# Stepwise replacements in a nanobody against a clostridial DUF4258 protein

The target was a DUF4258 domain-containing protein from Clostridia, or possibly one domain of it.

Target sequence: MNQHGEYISLKVRFTFHAKKQMIERGIPEELVREAITNPGQVISQKTDISIFQILYRKDEKDYLLCVVARLQGELWLILTVYKTSKIKKYWGDHF

Starting nanobody, numbered sequentially along the chain: QVQLVESGGGLVQAGGTLKLSCAASGSDAVIDVMAWYRQAPGKQRELVASILIIDDTDYADSVKGRFTISKDNAENTLYLRMNSLKPEDTAVYYCKAAVIEEYYGYPYWGQGTQVTVSS

Co-folded model of the target and the binder:
């Protein structure tokens, strides 16, 4: 197995719940796809459920995007998404 | 199907402490948000506290600093620790879960547990 010899194209699919949350919270689809392909941090919740996290800036303010996804074969099913300005709680205390 | 069962309510004197529990059954479901609501007689049900799958919490202004929401993911159990209780906190407390089933989110409610705070 070569996990990093070649980039593996991972397919992403959205639940209707996740799309509703993205609209309500102003989270663009391309940002969610970026979190899956280039995460800053990945936290395992369960065997098949992970939280993908990236930092991003909008309107002069820093946010953490959290994408909750279930692995289904060769794709990630996006279950829900959040954004939070409480970045230090999740990120800045490593070390 | 998700079922929510609350416990831990009761009669307590003002200034006292209670800890509510809400056990969720139906372990295959992914729970997006869990929350405590309360309803006093003659009033609308109001949000007390919520907790996300990522453990981010939110509180009604009237309970900030006195109440603490938490969860145990291994036990699928939601908690509300209520300190410095006031007669105004008297209500039926309900557990709510926003559950993701396949592609959609659904709300589930418990039956409620009574909290009574005497002067």
């Amino acid at each position: 197995m070569n996990q990093h010899g070649e980039y593996i194209s991972l397919k992403v699919r959205f639940t209707f719940h996740a799309k509703k949350q993205m609209i309500e919270r102003g989270i663009p689809e391309e940002l969610v796809r970026e979190a899956i392909t280039n995460p800053g941090q990945v936290i395992s919740q369960k065997t098949d459920i992970s939280i993908f996290q990236i930092l991003y800036r909008k309107d002069e303010k820093d946010y953490l995007l959290c994408v909750v996804a279930r692995l289904q074969g060769e794709l990630w099913l996006i279950l829900t998404v959040y954004k939070t300005s409480k970045i230090k709680k999740y990120w800045g205390d490593h070390f | 199907q998700v079922q929510l069962v609350e416990s831990g309510g009761g009669l307590v004197q003002a200034g006292g402490t209670l800890k509510l529990s809400c056990a969720a059954s139906g372990s295959d479901a992914v729970i997006d948000v869990m929350a405590w609501y309360r309803q006093a007689p003659g009033k609308q049900r109001e949000l007390v506290a919520s907790i996300l799958i990522i453990d981010d919490t939110d509180y009604a202004d009237s309970v900030k600093g006195r109440f603490t929401i938490s969860k145990d993911n291994a036990e699928n159990t939601l908690y509300l620790r209520m300190n410095s209780l006031k007669p105004e906190d008297t209500a039926v407390y309900y557990c709510k879960a926003a559950v993701i089933e396949e592609y959609y989110g659904y709300p589930y409610w418990g039956q409620g547990t009574q909290v009574t705070v005497s002067s």

All structures and binding outcomes were predicted computationally, and none was measured.

## Step 1: D32E + I53D + D55S + Y104W

These replacements were predicted to weaken binding greatly. In the starting nanobody, D32 in CDR1 hydrogen-bonded to target H17, T80 and Y82. In CDR2, I53 lay against target V68 and Y82, and D55 made a backbone hydrogen bond with target K89, while Y104 in CDR3 rested on target F16. The variant could not be placed reliably on the target. Burying a charge at position 53 was a plausible cause, but no replacement was tested separately.

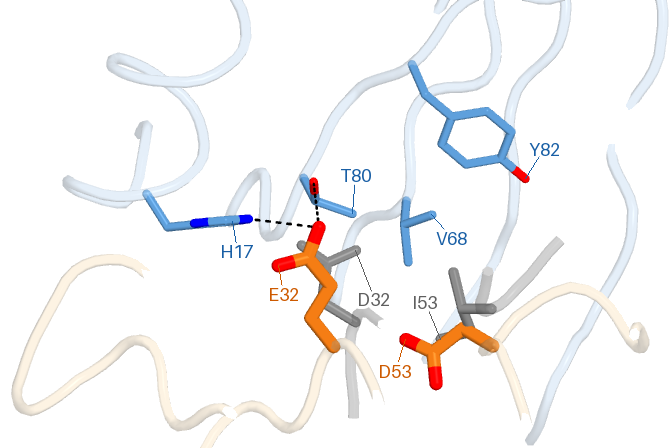
D32E and I53D near target H17, V68, T80 and Y82, with old side chains in gray, new ones in orange and target residues in blue. Here and below, any dashes link polar atoms that lie close in one sampled model; only those that persist from model to model count as bonds in the text.

## Step 2: G105A

The G105A variant was expected to bind more avidly than the starting nanobody and was carried forward. Glycine and alanine alike only grazed target H17 from this CDR3 position. Elsewhere, binder E102 gained a salt bridge with target R13, packing on T15 and a backbone hydrogen bond with F16, while binder D32 lost its hydrogen bonds to H17 and T80. Alanine restricts a backbone more than glycine does, so it may have acted by reshaping the loop.

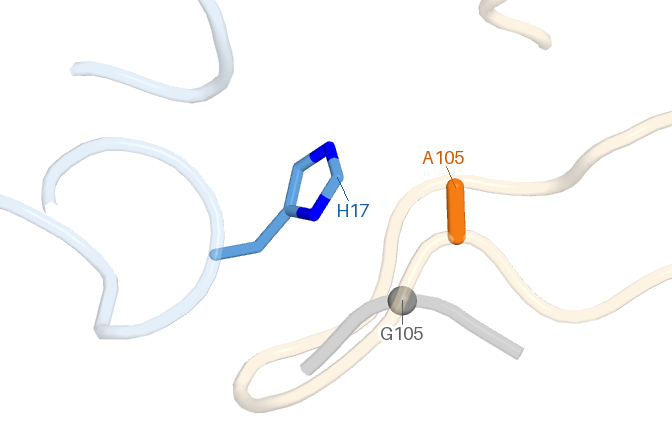
G105A beside target H17.

## Step 3: A29L

The A29L variant was predicted to lose affinity and was set aside. In CDR1, leucine made a backbone hydrogen bond with target K46, which alanine had scarcely reached. However, binder I54 lost its packing on target Y90, and binder D55 and E102 lost hydrogen bonds to target K89 and F16, respectively. These distant losses may have outweighed the local gain.

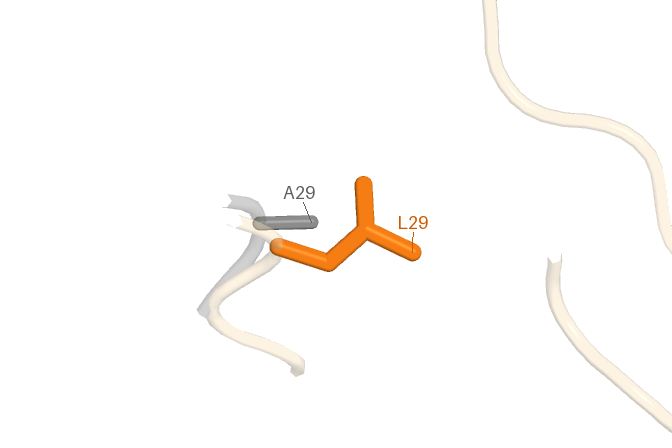
A29L, with no target residue near enough to be drawn.

## Step 4: I53P + Y103F + Y104Q + A105P

This combination sharply weakened predicted binding. Binder I53 had packed on target V68 and binder Y103 on F16, with positions 104 and 105 at the edge of H17. No credible complex emerged afterwards. Proline constrains the backbone and cannot donate a backbone hydrogen bond, so it may have distorted CDR2, CDR3 or both.

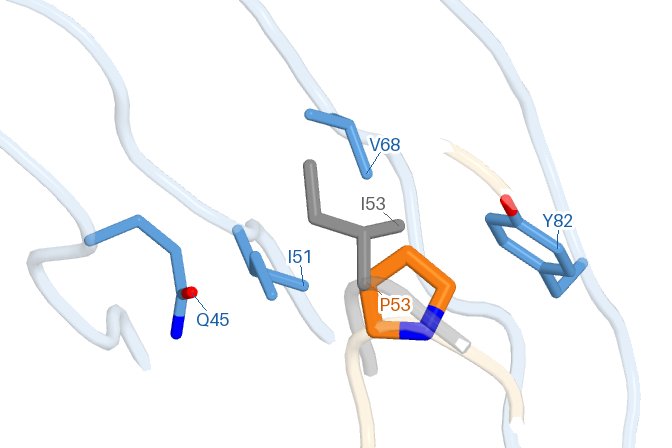
I53P among target Q45, I51, V68 and Y82.

## Step 5: L52N + Y103D + A105S

This variant was predicted to bind more avidly and became the best design so far. In CDR2, N52 kept the packing that leucine had made on target Y82. Where Y103 had only leaned on target F16, D103 also formed backbone-to-backbone hydrogen bonds with F16 and H17 and a further bond to the F16 backbone. Binder S105 and I100 now packed on H17, and binder D32 regained its hydrogen bond to that residue, although E102 lost the contacts gained in step 2.

Aspartate is well suited to accepting hydrogen bonds from exposed backbone amides in a helix, which might explain the gain, but the credit belonged to the group.

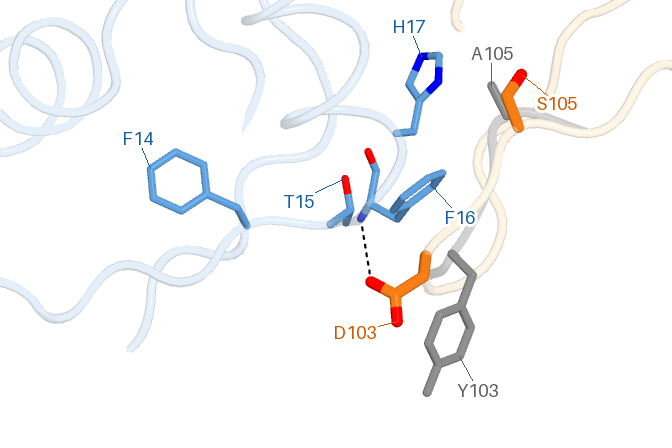
Y103D and A105S beside target F14, T15, F16 and H17, with the old binder superimposed on the new pose.

## Step 6: D103L

The D103L variant was expected to lose affinity, so aspartate stayed. Leucine packed on target T15 and F16 and preserved the backbone-to-backbone bonds, but the additional bond to the F16 backbone disappeared. In this setting, a hydrogen-bond acceptor appeared more useful than extra nonpolar contact.

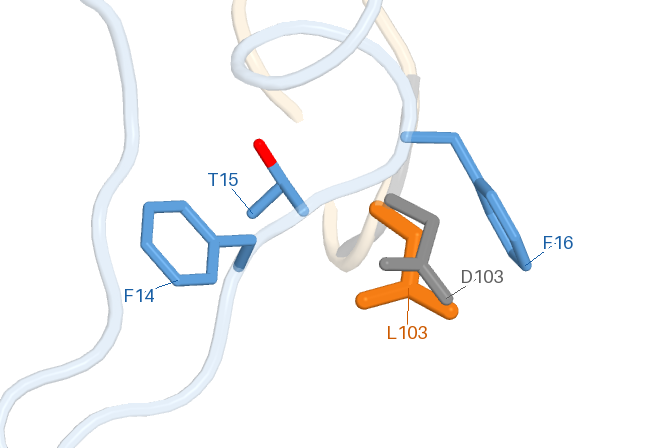
D103L beside target F14, T15 and F16.

## Step 7: D56G

D56G left predicted binding essentially unchanged and was not kept. The CDR2 aspartate had formed salt bridges with target K86 and K89, whereas glycine only brushed K89 and Y90. The bridges apparently contributed little, as is common when flexible charged groups can pair with water instead.

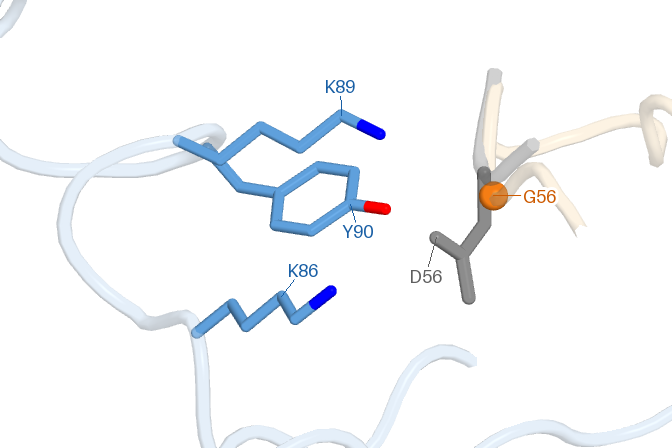
D56G near target K86, K89 and Y90.

## Step 8: D56A + D103Y + Y104G + S105E

This variant was expected to bind about as well as the best design so far, which was retained. A56 gave up the lysine salt bridges, Y103 kept packing but lost its hydrogen bonds at target F16 and H17, and G104 no longer rested on F16. E105 still packed on H17. New packing of binder D32 and I53 on target Y82, and of binder E102 on T15, may have compensated. The hydrogen bonds of D103 were therefore not indispensable in every setting.

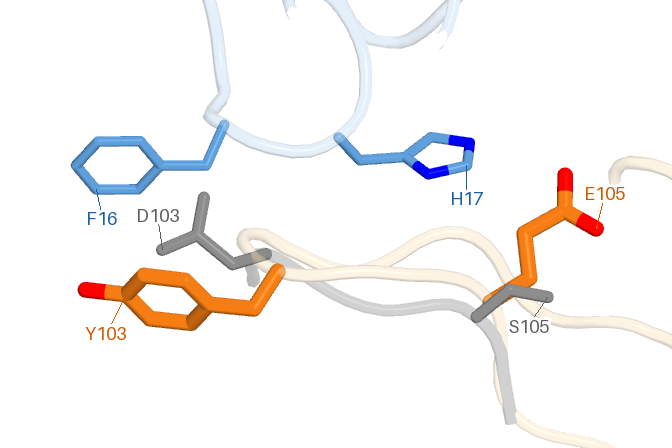
D103Y and S105E beside target F16 and H17, with the old binder superimposed on the new pose.

## Step 9: S105W

The S105W variant was predicted to lose affinity and was dropped. Tryptophan packed on target H17 as serine had, but binder D32 lost its hydrogen bond to H17 and its packing on T80. The large ring may have disturbed this shared site where CDR1 and CDR3 met the target.

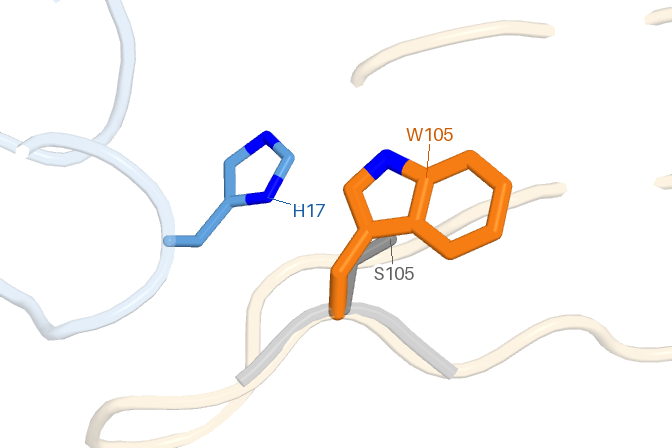
S105W beside target H17.

## Step 10: A29I + I53L + I100W + Y104F

These replacements weakened predicted binding severely. Binder A29 had made a backbone hydrogen bond with target K46, I53 and Y104 had packed on target V68 and F16, and I100 in CDR3 had fitted against target H17, L79 and T80. The variant had no dependable binding position. Tryptophan may have been too large for the space at position 100, though the other changes could also have contributed.

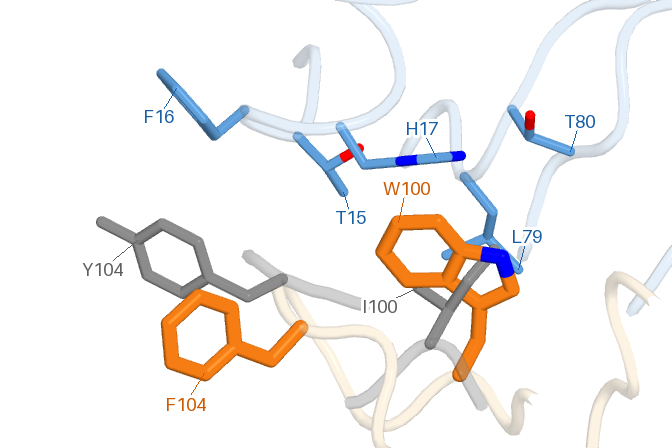
I100W and Y104F near target T15, F16, H17, L79 and T80.

## Step 11: D55V

The D55V variant was predicted to bind about as well as the best design so far and was not adopted. Valine preserved the hydrogen bond with target K89, consistent with a bond made by the binder's backbone that needed no particular side chain.

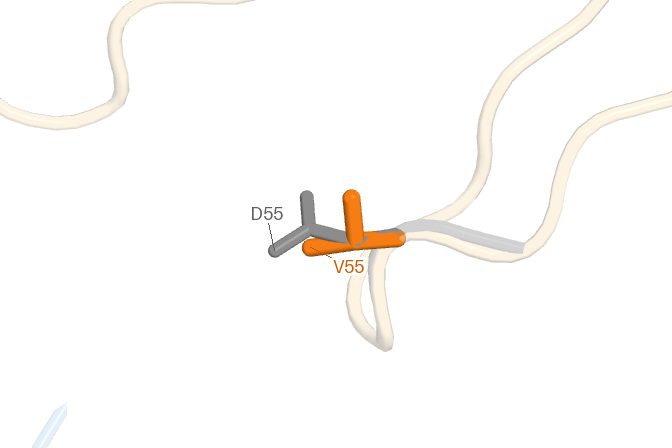
D55V, with no target residue within drawing range.

## Step 12: D32E + I53L + D55N + D103N

This variant was expected to lose affinity and was discarded. E32 still hydrogen-bonded to target H17 and added a bond to T80, L53 packed on target Y82 as well as V68, and N103 kept the hydrogen bonds of aspartate. However, N55 lost the bond to target K89, and binder I54 lost contact with target I51. That lost packing or the missing charge at position 103 might have mattered, but the contacts gave no clear explanation.

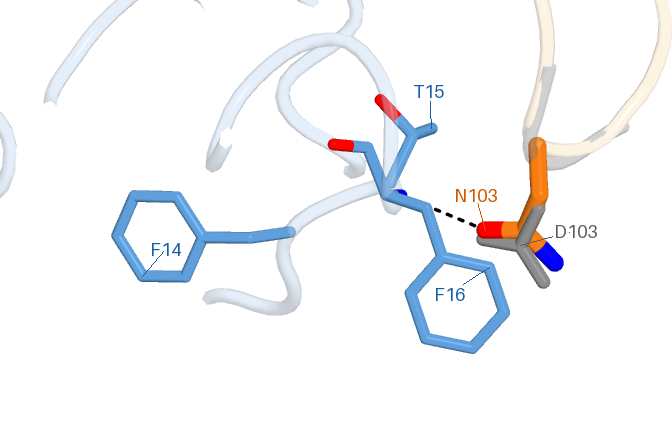
D103N beside target F14, T15 and F16.

## Step 13: D56M

D56M strengthened predicted binding and was carried forward. Methionine exchanged the salt bridges with target K86 and K89 for packing on target Y82 and Y90. The gain came even though binder I54 lost its contacts with Y90 and binder D55 its bond to K89. Because glycine at position 56 had made little difference, the benefit probably came from laying a flexible nonpolar chain against the aromatic rings, rather than from removing the charge.

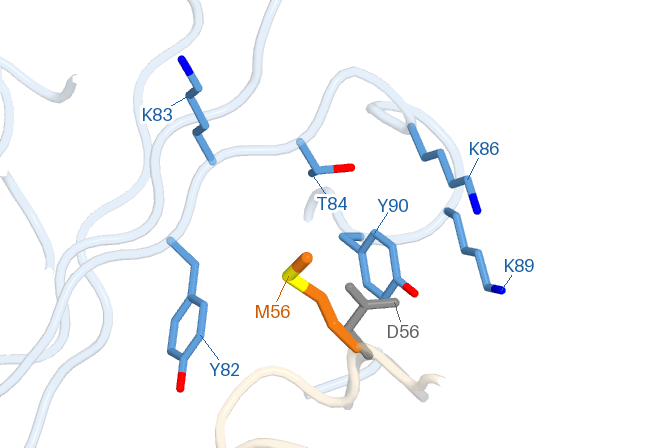
D56M among target Y82, K83, T84, K86, K89 and Y90.

## Step 14: E102G

The E102G variant was expected to bind about as well as the best design so far, and glutamate remained. Both residues lay at the fringe of target T15. Having lost its salt bridge in step 5, this CDR3 side chain apparently had little left to contribute.

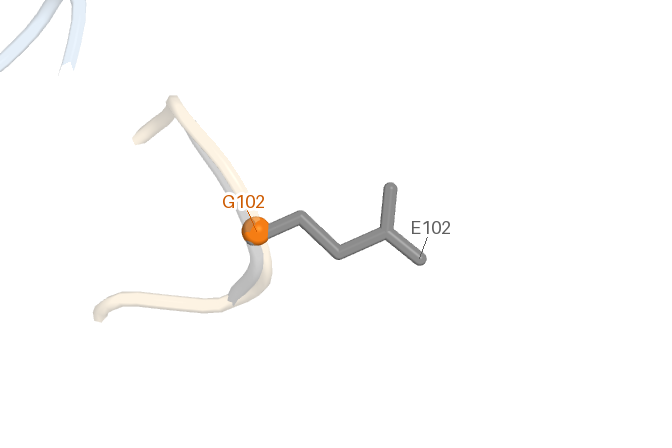
E102G, with no target residue close enough to appear.

## Step 15: S105Y

The S105Y variant was predicted to lose affinity and was not retained. Tyrosine still packed on target H17, but binder D103 lost hydrogen bonds to the backbones of target F16 and H17. As with tryptophan, an aromatic ring here seemed to disrupt neighbouring polar contacts.

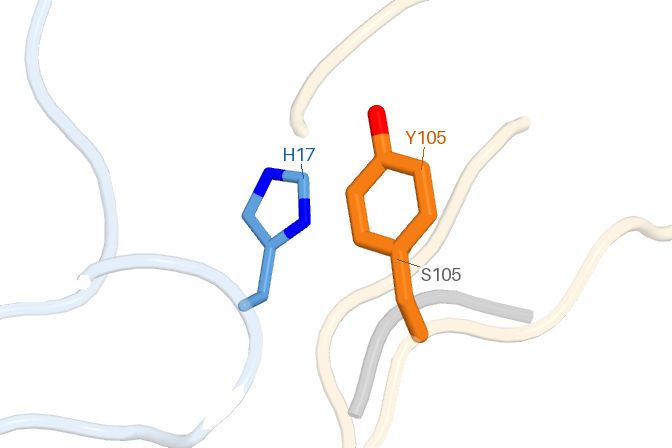
S105Y beside target H17.

## Step 16: D32T + D55Y + I100F + S105Y

This combination greatly weakened predicted binding. T32 lacked the hydrogen bonds of aspartate to target H17 and Y82, F100 shifted from target H17 and T80 towards T15 and L77, and binder D103 lost its bonds to F16 and H17. Y55 gained packing on target F95, and Y105 reached target T15 and the backbone of L79. These additions seemingly could not make up for the dismantled network around H17.

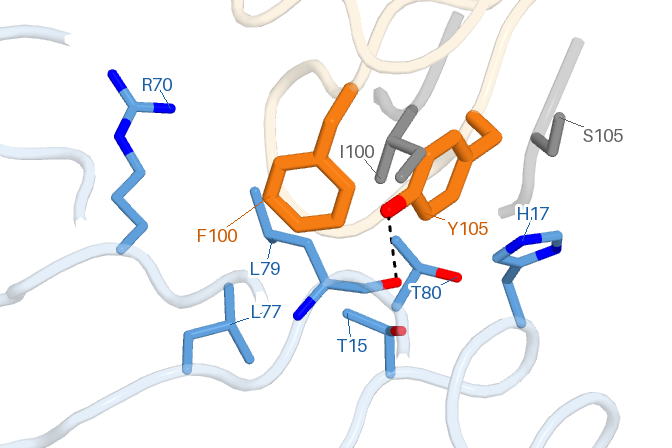
I100F and S105Y near target T15, H17, R70, L77, L79 and T80.

## Step 17: A29L + I54V + D55G + T57I

This variant was predicted to bind more avidly and became the best design so far. L29 again made a backbone hydrogen bond with target K46, and V54 kept the packing of isoleucine on target I51, C66 and Y82. G55 and I57 in CDR2, like their predecessors, hardly reached target Y90. Binder D28 gained a salt bridge with target R70 and binder M56 extended its packing to T84, while binder V30 lost contact with L79.

A smaller residue at 54 and a flexible one at 55 may have let CDR2 settle, but neither was isolated. A29L had been unfavourable alone in an earlier design, so it was either tolerated here or helpful only in this context.

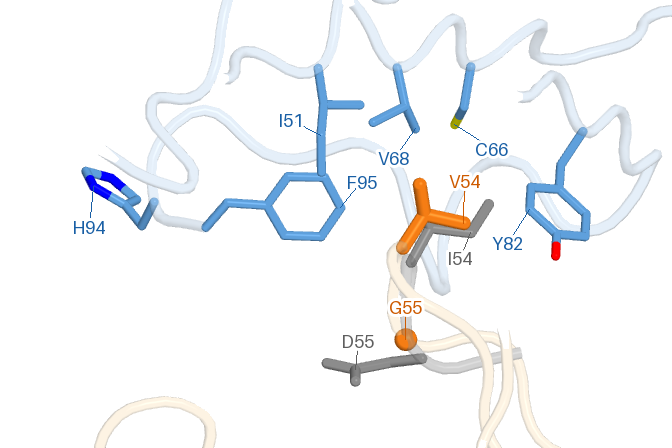
I54V and D55G near target I51, C66, V68, Y82, H94 and F95.

## Step 18: V54I + G55D + M56D + S105G

This variant was expected to lose affinity and was set aside. I54 added packing on target Y90, D55 recovered the backbone bond to target K89, and D56 formed a salt bridge with target K86 and a backbone bond with Y90. In exchange, the methionine packing on target Y82, T84 and Y90 vanished, and G105 drew away from H17. The outcome agreed with steps 2 and 13, in which glycine at 105 and aspartate at 56 had been the less favourable residues.

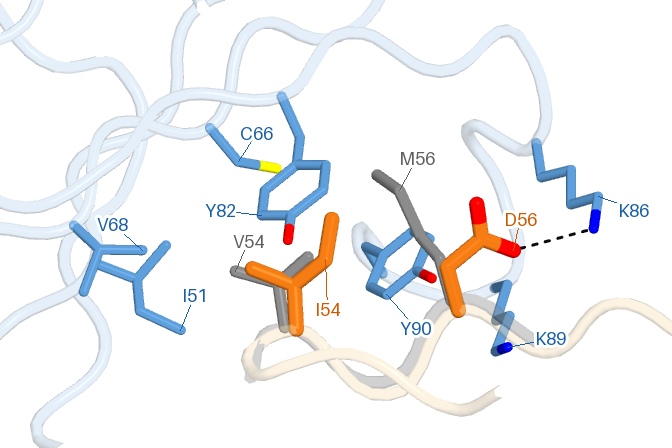
V54I and M56D near target I51, C66, V68, Y82, K86, K89 and Y90.

## The final design

The best design overall came from step 17 and carried A29L + L52N + I54V + D55G + M56 in place of D56 + T57I + Y103D + G105S. It was predicted to bind far more strongly than the starting nanobody, with a confidently modelled interface in which binder D103 also formed a salt bridge with target R13.

Final sequence: QVQLVESGGGLVQAGGTLKLSCAASGSDLVIDVMAWYRQAPGKQRELVASINIVGMIDYADSVKGRFTISKDNAENTLYLRMNSLKPEDTAVYYCKAAVIEEDYSYPYWGQGTQVTVSS

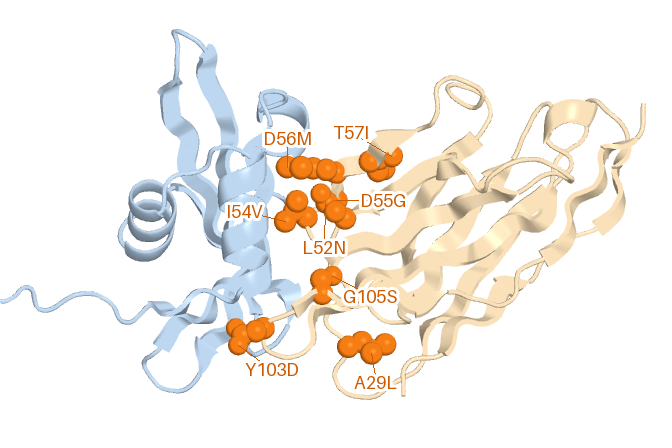
The final complex, with the target in pale blue, the binder in pale orange and side chains that differ from the start as orange spheres.

## What the target wants from a binder

Around target F16 and H17, the predictions favoured a compact polar network: aspartates at binder positions 32 and 103, supported by I100, Y104 and a small residue such as serine at 105. Across target I51, C66, V68, Y82 and Y90, they favoured nonpolar packing, with branched aliphatic residues at binder positions 53 and 54 and methionine at 56. Binder D28, L29 and V30 added contacts with target R70, K46 and I49, respectively, while positions 55 and 102 tolerated the single replacements tried.

The predictions argued against aromatic residues at 105, leucine at 103, and salt bridges to the target's lysines at the expense of packing at 56. Aromatic residues at 100, threonine at 32, aspartate at 53 and prolines at 53 and 105 also appeared best avoided, although they were tested only in combinations.